# Fitting an antibody to a mixed polar and nonpolar site on an O-methyltransferase

A surface that mixes small hydrocarbon side chains with charged ones makes two demands on a binder: cover the nonpolar patches, and leave the polar groups with partners or with water. The site considered here, on an O-methyltransferase from an unclassified Streptomyces, poses this problem. Its helices set alanines and valines among arginines and glutamate, and an adjoining loop presents glycine, proline and tyrosine.

The binder is an antibody Fv with a heavy chain (HC) and a light chain (LC), each numbered sequentially. Every structure and outcome described here is a computational prediction, not a measurement.

Target sequence, possibly one domain of the enzyme: MSISGTDAYAKELHLPPLVERALAAARAHGFPYSCRPEQGRLLHALAGGAETLIGETGTGCGVGLAWLAEGARAGVRLVSVERDPQRARVAAEVFADRPEVEVLCGDWRRIEERGPYDLLVLDGGGTAKTEDDSPPIRPGSSPRPAAS

Starting design: VH: DVQLQESGPSLVKPSQTLSLTCSVTGDSISSGSWSWIRKFPGNRLEYMGYVMDDDSTQYNPSLKSRISITRDTSKNQYYLDLNSVTTEDTATYYCANHNYDYWGQGTLVTVSA VL: DIVLTQSPATLSVTPGNSVSLSCRASQSVLRFLHWYQQKSHESPRLLIKYATTRESGIPSRFRGRGRGTRFRLSINSVETEDFGMYFCQQLLDFPQTFGGGTKLEIK

Here is the predicted structure of the unmutated complex.
Amino acid sequence: MSISGTDAYAKELHLPPLVERALAAARAHGFPYSCRPEQGRLLHALAGGAETLIGETGTGCGVGLAWLAEGARAGVRLVSVERDPQRARVAAEVFADRPEVEVLCGDWRRIEERGPYDLLVLDGGGTAKTEDDSPPIRPGSSPRPAAS
Amino acid sequence: DVQLQESGPSLVKPSQTLSLTCSVTGDSISSGSWSWIRKFPGNRLEYMGYVMDDDSTQYNPSLKSRISITRDTSKNQYYLDLNSVTTEDTATYYCANHNYDYWGQGTLVTVSA
Amino acid sequence: DIVLTQSPATLSVTPGNSVSLSCRASQSVLRFLHWYQQKSHESPRLLIKYATTRESGIPSRFRGRGRGTRFRLSINSVETEDFGMYFCQQLLDFPQTFGGGTKLEIK
């Protein structure tokens, strides 16, 4: 990828209001690793299939979470985990008026404090993977590993 | 403890380039974003821009054609270049970290013939 | 750019009394609002982050409140070391603009 996730929005039009808010906060706080617009639109579409609970690890400043929250049905709750205390605070403030959204600060395994999830998005839907990483998006996933 | 310190000339002639250095100790500039802010006579503060840990930048549109912010992680320093200065660029220049909880002492730069 | 308007421009107070400083934004900044103190010949000192959270080491007599477009910084029982300039800054929309400041001075 030749440009950062946050910068990939430079010419995007017609973004959902919550996505625009999160993107503005990401830019104001110098966070370049937001999920790209094409990934965000996929998250938005997938969120519409969740009935109860959506999870995310790697909140960043909240752009991916905003796509999920905009796509989620009424009554669906969202939980996202961010390791960095500053980014977690920024994201929590982005969603302060959205009671269905909870941002946890800490290790990604904190996602396991909630669940089961109808949709679980790992690494904010597209960040770098390690040997421990699950696929970036797993609809219907539980935090407990499925038998594979 | 994190410390930031500005250095550079205190007097610059109109049309020249103002160049400042921010030296950082107690933290690494390889992560986060690192800012330049200036205060004009009369106490008006202006956010100038920042450089991020992927070397990308954001600049205040009022300065966009004249400003460059760069960094050298091996020296733990980041830099401000402001081209084509006028007397209206006379200000105290500050560097600051991404949380704004650490600022340099500030350096007054006067632009005068 | 989001414009922050601080009032009053100057506030004269006798030590021991309490004051409240105002910052209004031209559009909502949610709680993305910081407060700074700047004394003569010093750099800005972060007092309050995200409208209400005191920075470490800041005395409890400093309190921030507000959200959206209206914010206040209260100083209960002003002490002599509190005199100086106070600035607000919004952090929701780049560039992160500052208010014009309130000078707190001895009456």
């Amino acid at each position: 990828m030749s440009i950062s996730g946050t910068d990939a929005y430079a010419k995007e039009l017609h973004l959902p209001p919550l996505v625009e808010r999160a993107l503005a906060a990401a830019r104001a706080h110098g966070f370049p690793y937001s999920c790209r617009p094409e990934q965000g639109r996929l998250l938005h579409a997938l969120a519409g299939g969740a009935e109860t609970l959506i999870g995310e690890t790697g909140t960043g400043c909240g752009v991916g979470l905003a796509w999920l929250a905009e796509g989620a049905r009424a009554g669906v709750r969202l939980v996202s985990v961010e390791r960095d205390p500053q980014r977690a605070r920024v994201a929590a403030e982005v969603f302060a008026d959205r009671p269905e959204v909870e941002v946890l600060c800490g290790d990604w395994r904190r996602i396991e404090e909630r669940g089961p999830y109808d949709l679980l998005v790992l690494d904010g839907g597209g960040t770098a993977k390690t040997e421990d990483d699950s696929p970036p998006i797993r609809p219907g996933s539980s935090p407990r590993p499925a038998a594979s | 403890d994190v410390q930031l310190q500005e250095s550079g000339p205190s007097l610059v002639k109109p049309s020249q380039t103002l160049s400042l250095t921010c030296s950082v100790t107690g933290d690494s500039i390889s992560s986060g974003s690192w800012s330049w802010i200036r205060k004009f006579p009369g106490n008006r503060l202006e956010y100038m821009g920042y450089v991020m840990d992927d070397d990308s930048t954001q600049y205040n549109p009022s300065l966009k054609s004249r400003i460059s912010i760069t960094r050298d992680t091996s020296k733990n320093q980041y830099y401000l270049d402001l081209n084509s200065v006028t007397t209206e660029d006379t200000a105290t220049y500050y560097c600051a970290n991404h949380n704004y909880d650490y600022w340099g002492q500030g350096t007054l730069v006067t632009v005068s013939a | 750019d989001i414009v922050l308007t601080q009032s009053p421009a100057t506030l004269s107070v006798t030590p021991g009394n309490s004051v409240s400083l105002s910052c209004r934004a031209s559009q909502s900044v949610l709680r993305f609002l910081h407060w700074y103190q700047q004394k003569s010949h010093e750099s800005p000192r972060l007092l309050i982050k995200y409208a209400t959270t005191r920075e470490s080491g800041i005395p409890s007599r400093f309190r921030g409140r507000g959200r959206g477009t209206r914010f206040r910084l209260s100083i209960n029982s002003v002490e002599t070391e509190d005199f100086g300039m106070y600035f607000c800054q919004q952090l929701l929309d780049f560039p992160q603009t500052f208010g014009g400041g309130t000078k707190l001075e001895i009456k």

In the starting model, LC Phe32 lies against target Ala25, His29, Val90, Glu93 and Val94. LC Arg31 forms a salt bridge with Glu93, while LC Tyr50 and Thr53 meet Arg89. HC Met52, Asp53 and Asp54 cover the target loop at Gly30, Pro32 and Tyr33. HC Tyr50 and LC Gln96 hydrogen-bond to the backbone of target Arg27 and Ala28, respectively.

Each candidate is built on the best design so far, called the baseline, and compared with it.

## 1. HC S56E

With HC S56E, the candidate ranks far worse than the starting design. Ser56, in CDR-H2, only grazes target Asp7, and the glutamate version yields no reliable model of the complex. A longer, negatively charged side chain might be repelled by Asp7 in this setting, but without a pose that remains a guess. The baseline is unchanged.

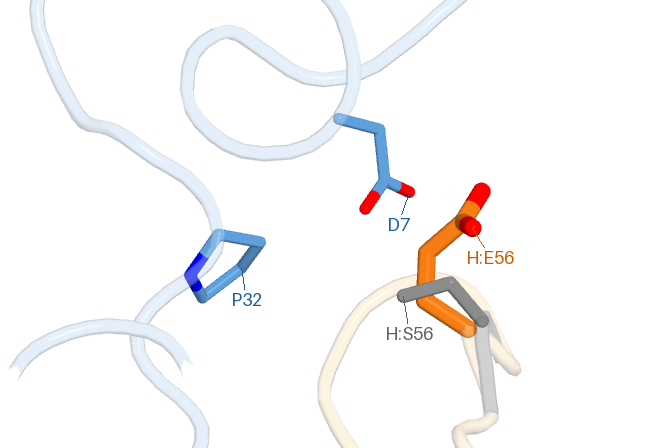
HC S56E overlaid on the baseline pose near target Asp7 and Pro32, with the old side chain in gray, the new one in orange and target residues in blue. These views use one predicted model apiece and draw its polar contacts as dashes; the text counts only contacts that most of the models share.

## 2. LC L30M

The substitution LC L30M ranks better. In CDR-L1, both leucine and methionine rest against target Arg21. Methionine is unbranched and flexible, so it may follow the hydrocarbon stem of the arginine more comfortably. Elsewhere, LC Tyr50 gains a hydrogen bond to target His29. The candidate becomes the baseline.

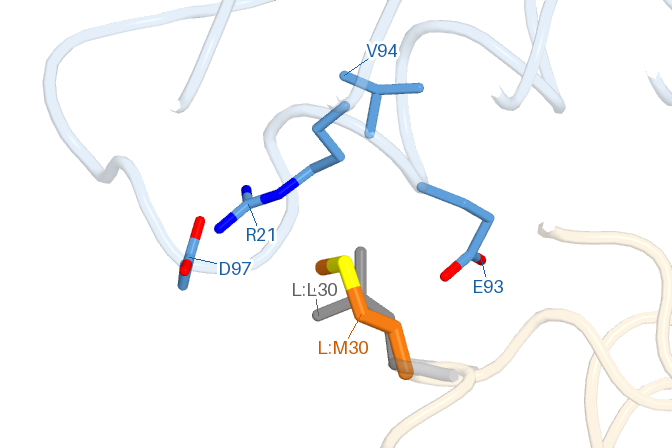
LC L30M with target Arg21, Glu93, Val94 and Asp97.

## 3. HC S56E

Tried on the new baseline, HC S56E again ranks far worse. The serine makes only marginal contact with target Asp7, and glutamate once more leaves the complex without a dependable pose. Methionine at LC position 30 evidently does not offset the difficulty, and the substitution is dropped.

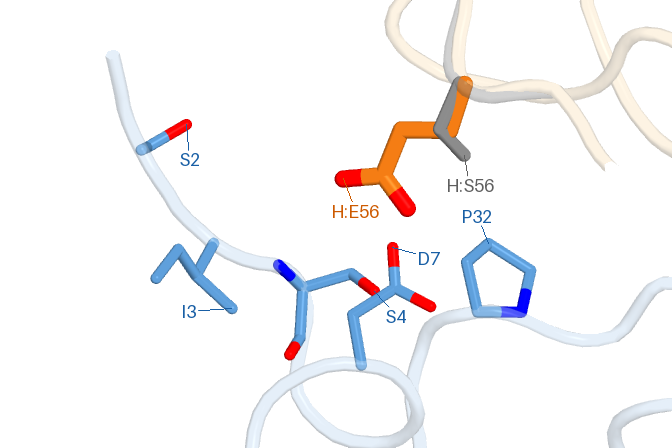
HC S56E superimposed on the baseline pose beside target Ser2, Ile3, Ser4, Asp7 and Pro32.

## 4. HC Y100L

HC Y100L ranks worse. The CDR-H3 tyrosine just brushes target Ala28, whereas leucine makes no consistent contact.

The effects spread beyond the substituted position. HC Ser33 gains a hydrogen bond to the backbone of target Gly30, and LC Leu91 settles against His29, but HC Met52 loses Gly30 and HC Asp54 loses Pro32. This suggests that the aromatic ring helps position the surrounding loops. Tyr100 stays.

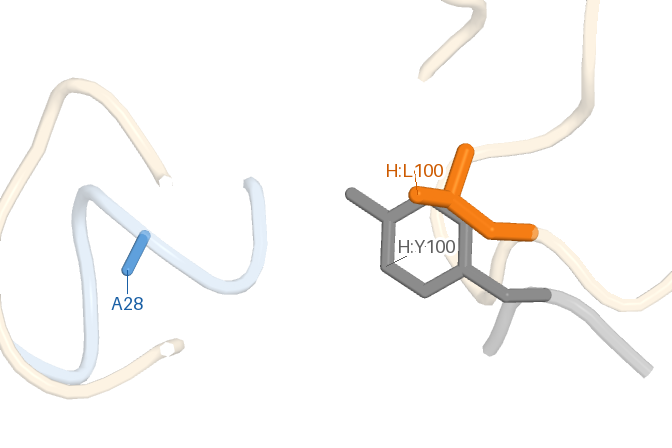
HC Y100L and target Ala28.

## 5. HC I29S, S31F and S56R

Together, HC I29S, S31F and S56R rank far worse. Ile29 and Ser31, in CDR-H1, have no persistent contact with the target, and Ser56 only skims Asp7. The candidate cannot be placed on the target with confidence.

Arginine could in principle pair with Asp7, but removing a hydrophobic isoleucine or adding a bulky phenylalanine could disturb CDR-H1. The three effects cannot be separated, and none of the substitutions is kept.

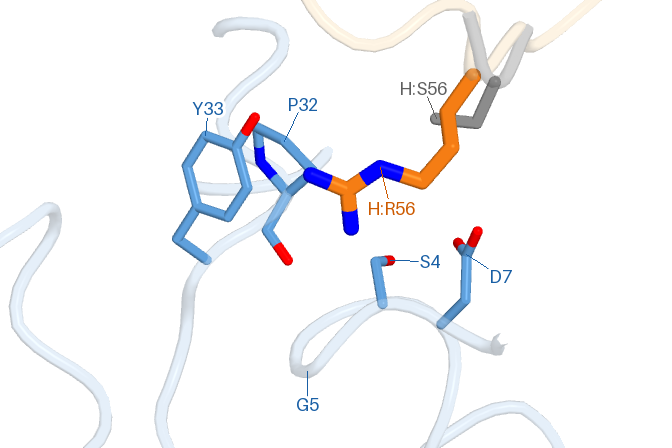
HC S56R overlaid on the baseline pose near target Ser4, Gly5, Asp7, Pro32 and Tyr33.

## 6. HC D53M and Q58W, LC F32V

The candidate combining HC D53M, HC Q58W and LC F32V ranks far worse and gives no trustworthy pose. Methionine cannot reproduce the hydrogen bond from HC Asp53 to target Tyr33. Valine is much smaller than the LC Phe32 ring that spans the target's helices. Tryptophan adds bulk where HC Gln58 lightly touches target Asp7 and Arg27. Any of these could contribute, and all are set aside.

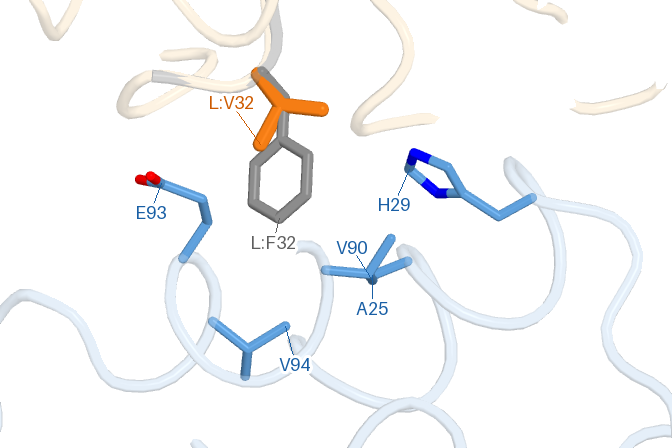
LC F32V superimposed on the baseline pose with target Ala25, His29, Val90, Glu93 and Val94.

## 7. HC M52D and Q58E, LC M30L

HC M52D, HC Q58E and the reversion LC M30L leave the ranking about the same. HC Asp52 retains methionine's contact with target Pro32 but not with Gly30. HC Glu58 brings a negative charge close to target Asp7, and LC Leu30 still lies on Arg21.

Meanwhile, HC His98 gains contact with target His29, including a hydrogen bond to its backbone, and LC Tyr50 loses its bond to that residue. Gains and losses may cancel, so no single substitution is shown to be harmless. The baseline stands.

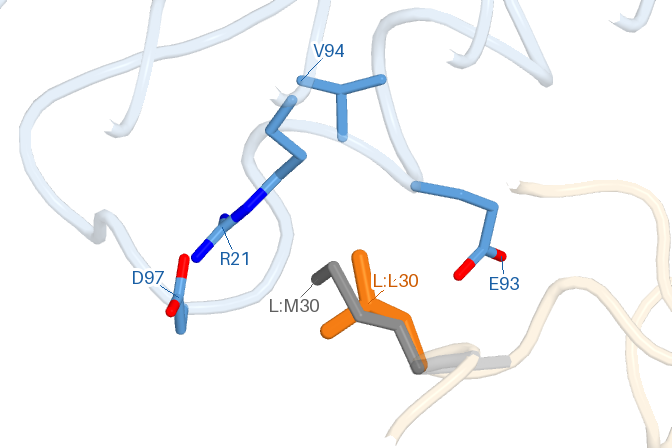
LC M30L with target Arg21, Glu93, Val94 and Asp97.

## 8. HC D54T

HC D54T makes little difference to the ranking. Aspartate sits against target Pro32, while threonine gives up that contact and only just reaches Tyr33. Nearby, HC Ser56 gains a hydrogen bond to target Asp7. Neither the charge at position 54 nor its contact with proline appears essential, but the substitution is not adopted.

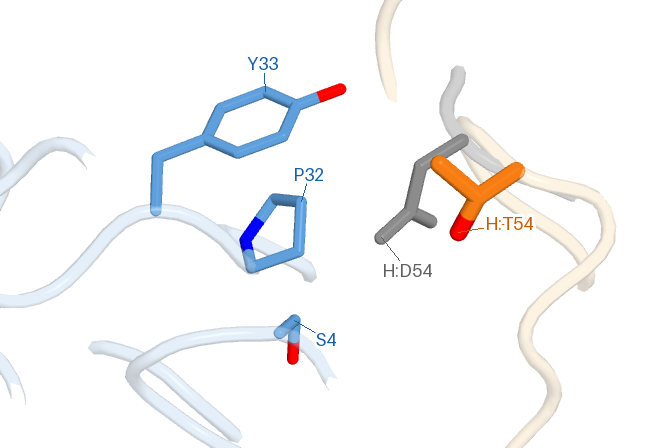
HC D54T near target Ser4, Pro32 and Tyr33.

## 9. HC Q58M

Introducing HC Q58M gives a candidate that ranks better. Glutamine in this CDR-H2 position has only glancing contact with target Asp7 and Arg27, whereas methionine lies against Arg27. As at LC position 30, a flexible nonpolar side chain seems to suit an arginine, whose charged tip sits on a long hydrocarbon stem.

The improvement comes despite the loss of the hydrogen bond between LC Tyr50 and target His29. Met58 joins LC Met30 in the baseline.

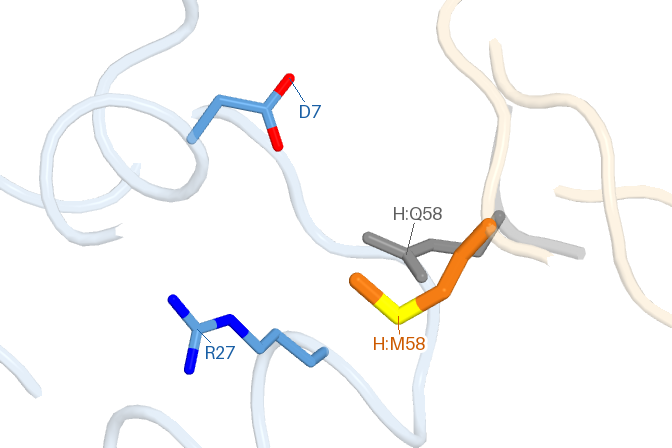
HC Q58M beside target Asp7 and Arg27.

## 10. LC L92V

LC L92V, a conservative substitution, ranks far worse. The CDR-L3 leucine lightly touches target Arg21, Ala24, Ala25 and Ala28. The shorter valine still grazes the alanines but no longer reaches Arg21. LC Tyr50 regains its hydrogen bond to His29 and loses its contact with Glu93.

These small changes do not readily explain so large a drop. Branching close to the backbone may alter how the loop sits along the helix. Leu92 is retained.

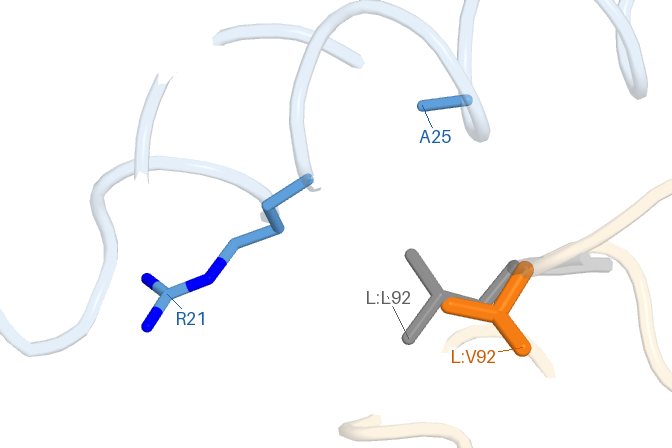
LC L92V with target Arg21 and Ala25.

## 11. HC D54N, S56E and H98P

The combination of HC D54N, S56E and H98P ranks better. Asn54 trades the contact with target Pro32 for a slight one with Tyr33, and HC Asp53 takes up Pro32. Where Ser56 only skirts target Ser2 and Asp7, Glu56 hydrogen-bonds to Ser4. In CDR-H3, Pro98 gives up histidine's faint contact with target His29. LC Phe32 also loses contact with Ala25.

The same glutamate ranks far worse in candidates 1 and 3, so context matters. Neutralizing position 54 may let an already acidic loop accept another negative charge. However, Pro98 may stiffen CDR-H3, and Met58 is now present too, so no one substitution can be credited. All three enter the baseline.

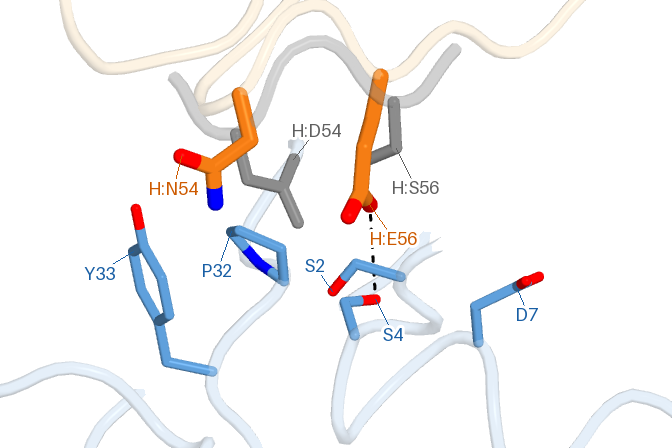
HC D54N and S56E with target Ser2, Ser4, Asp7, Pro32 and Tyr33.

## 12. LC D93E

With LC D93E, the ranking is essentially unchanged. Both acidic side chains make only slight contact with target Ala24 and Ala28 from CDR-L3. Alanine offers a carboxylate no side-chain partner, which may be why the extra length gains nothing. The baseline keeps aspartate.

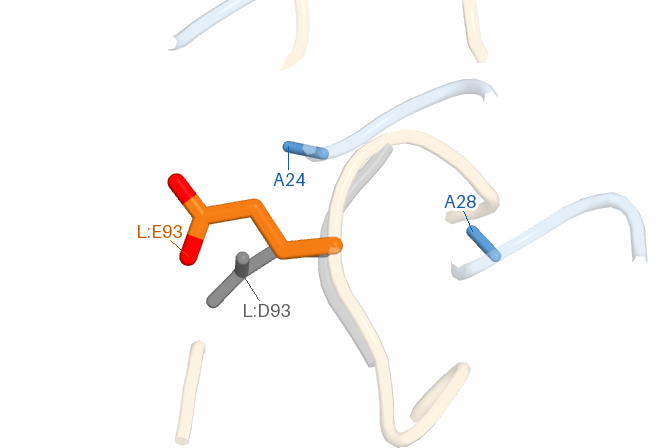
LC D93E beside target Ala24 and Ala28.

## 13. LC F94H

The LC F94H candidate ranks far worse. Phenylalanine brushes target Ala28, while histidine has no lasting contact with the target. LC Gln96 also stops resting against Ala28, although LC Phe32 recovers Ala25. The larger, nonpolar ring may support CDR-L3 around Ala28 in a way that its slight direct contact does not reveal. Phe94 remains.

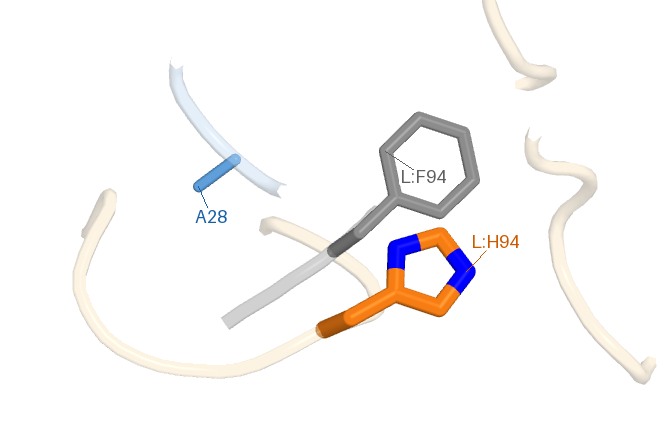
LC F94H and target Ala28.

## 14. HC Y50N and D53S, LC F94N

Combining HC Y50N and D53S with LC F94N produces a candidate that ranks far worse. No convincing pose emerges. In the baseline, HC Tyr50 hydrogen-bonds to the backbone of target Arg27 and covers Gly30, HC Asp53 lies against Pro32 and bonds to Tyr33, and LC Phe94 borders Ala28.

Each replacement is smaller and may fall short of these partners. The result agrees with candidate 13 in disfavoring a polar residue at LC position 94, but does not isolate it. The baseline holds.

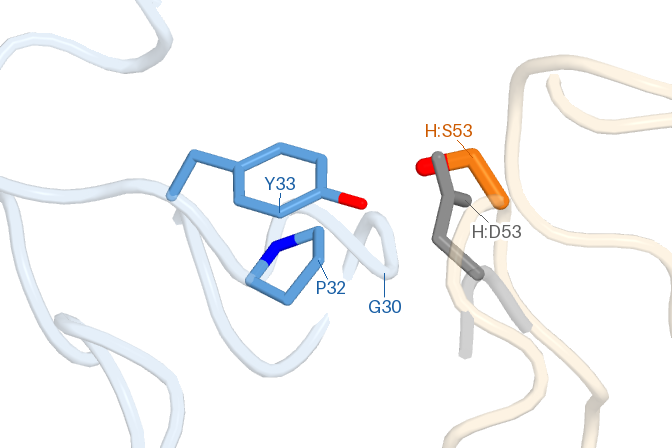
HC D53S overlaid on the baseline pose with target Gly30, Pro32 and Tyr33.

## 15. HC S33F

HC S33F ranks about level with the baseline. The CDR-H1 serine scarcely reaches target His29 and Gly30, and phenylalanine makes fuller contact with both. However, HC Asp53 loses its contact with Pro32, so the ring may simply exchange one patch of contact for another. It is not carried forward.

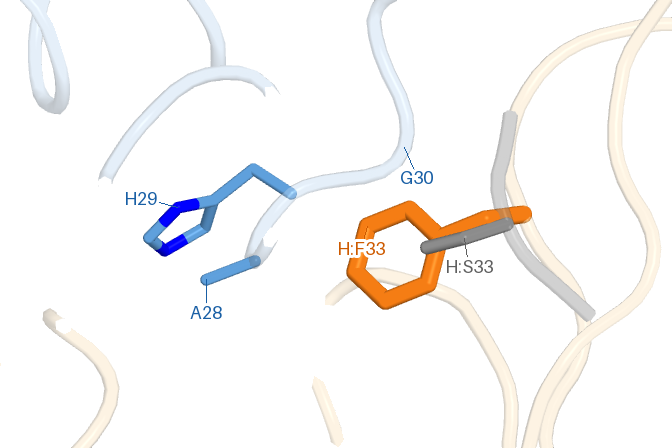
HC S33F near target Ala28, His29 and Gly30.

## The resulting design

Candidate 11 is the best overall, carrying LC L30M and HC D54N, S56E, Q58M and H98P. It ranks far better than the starting design, and its interface is predicted with confidence.

Final sequences: VH: DVQLQESGPSLVKPSQTLSLTCSVTGDSISSGSWSWIRKFPGNRLEYMGYVMDNDETMYNPSLKSRISITRDTSKNQYYLDLNSVTTEDTATYYCANPNYDYWGQGTLVTVSA VL: DIVLTQSPATLSVTPGNSVSLSCRASQSVMRFLHWYQQKSHESPRLLIKYATTRESGIPSRFRGRGRGTRFRLSINSVETEDFGMYFCQQLLDFPQTFGGGTKLEIK

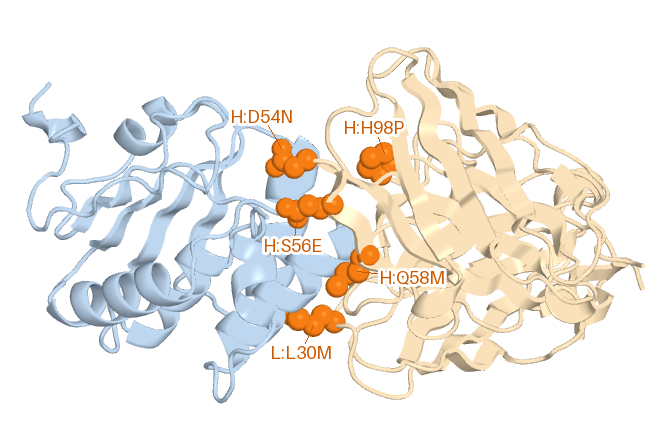
The whole final complex, with the target in pale blue, the binder in pale orange and side chains that differ from the start as orange spheres.

## What this target wants from a binder

The predictions favor flexible nonpolar side chains against two of the target's arginines: methionine at LC position 30 for Arg21 and at HC position 58 for Arg27. Each improves the ranking as a single substitution.

The modelled interface also rests on the aromatic ring of LC Phe32, across target His29, Val90, Glu93 and Val94. Beside it, LC Arg31, Tyr50 and Thr53 engage Arg89 and Glu93, LC Leu91 meets His29, and HC Asn99 meets Gln86. HC Met52 covers Gly30 and Pro32. Hydrogen bonds run from HC Tyr50 and LC Gln96 to the target backbone, and from HC Asp53 to Tyr33. These positions are never varied alone, so the case for keeping them is mainly structural.

Glutamate at HC position 56 can reach target Ser4, but is favored only in the company of HC Asn54, Met58 and Pro98. Extra length at LC position 93 or bulk at HC position 33 brings no predicted benefit. Finally, the predictions argue against smaller replacements for LC Leu92, LC Phe94 and HC Tyr100. These hydrophobic and aromatic residues make only light contact with the target, yet the substitution tried alone at each ranks worse, and far worse at the two LC positions.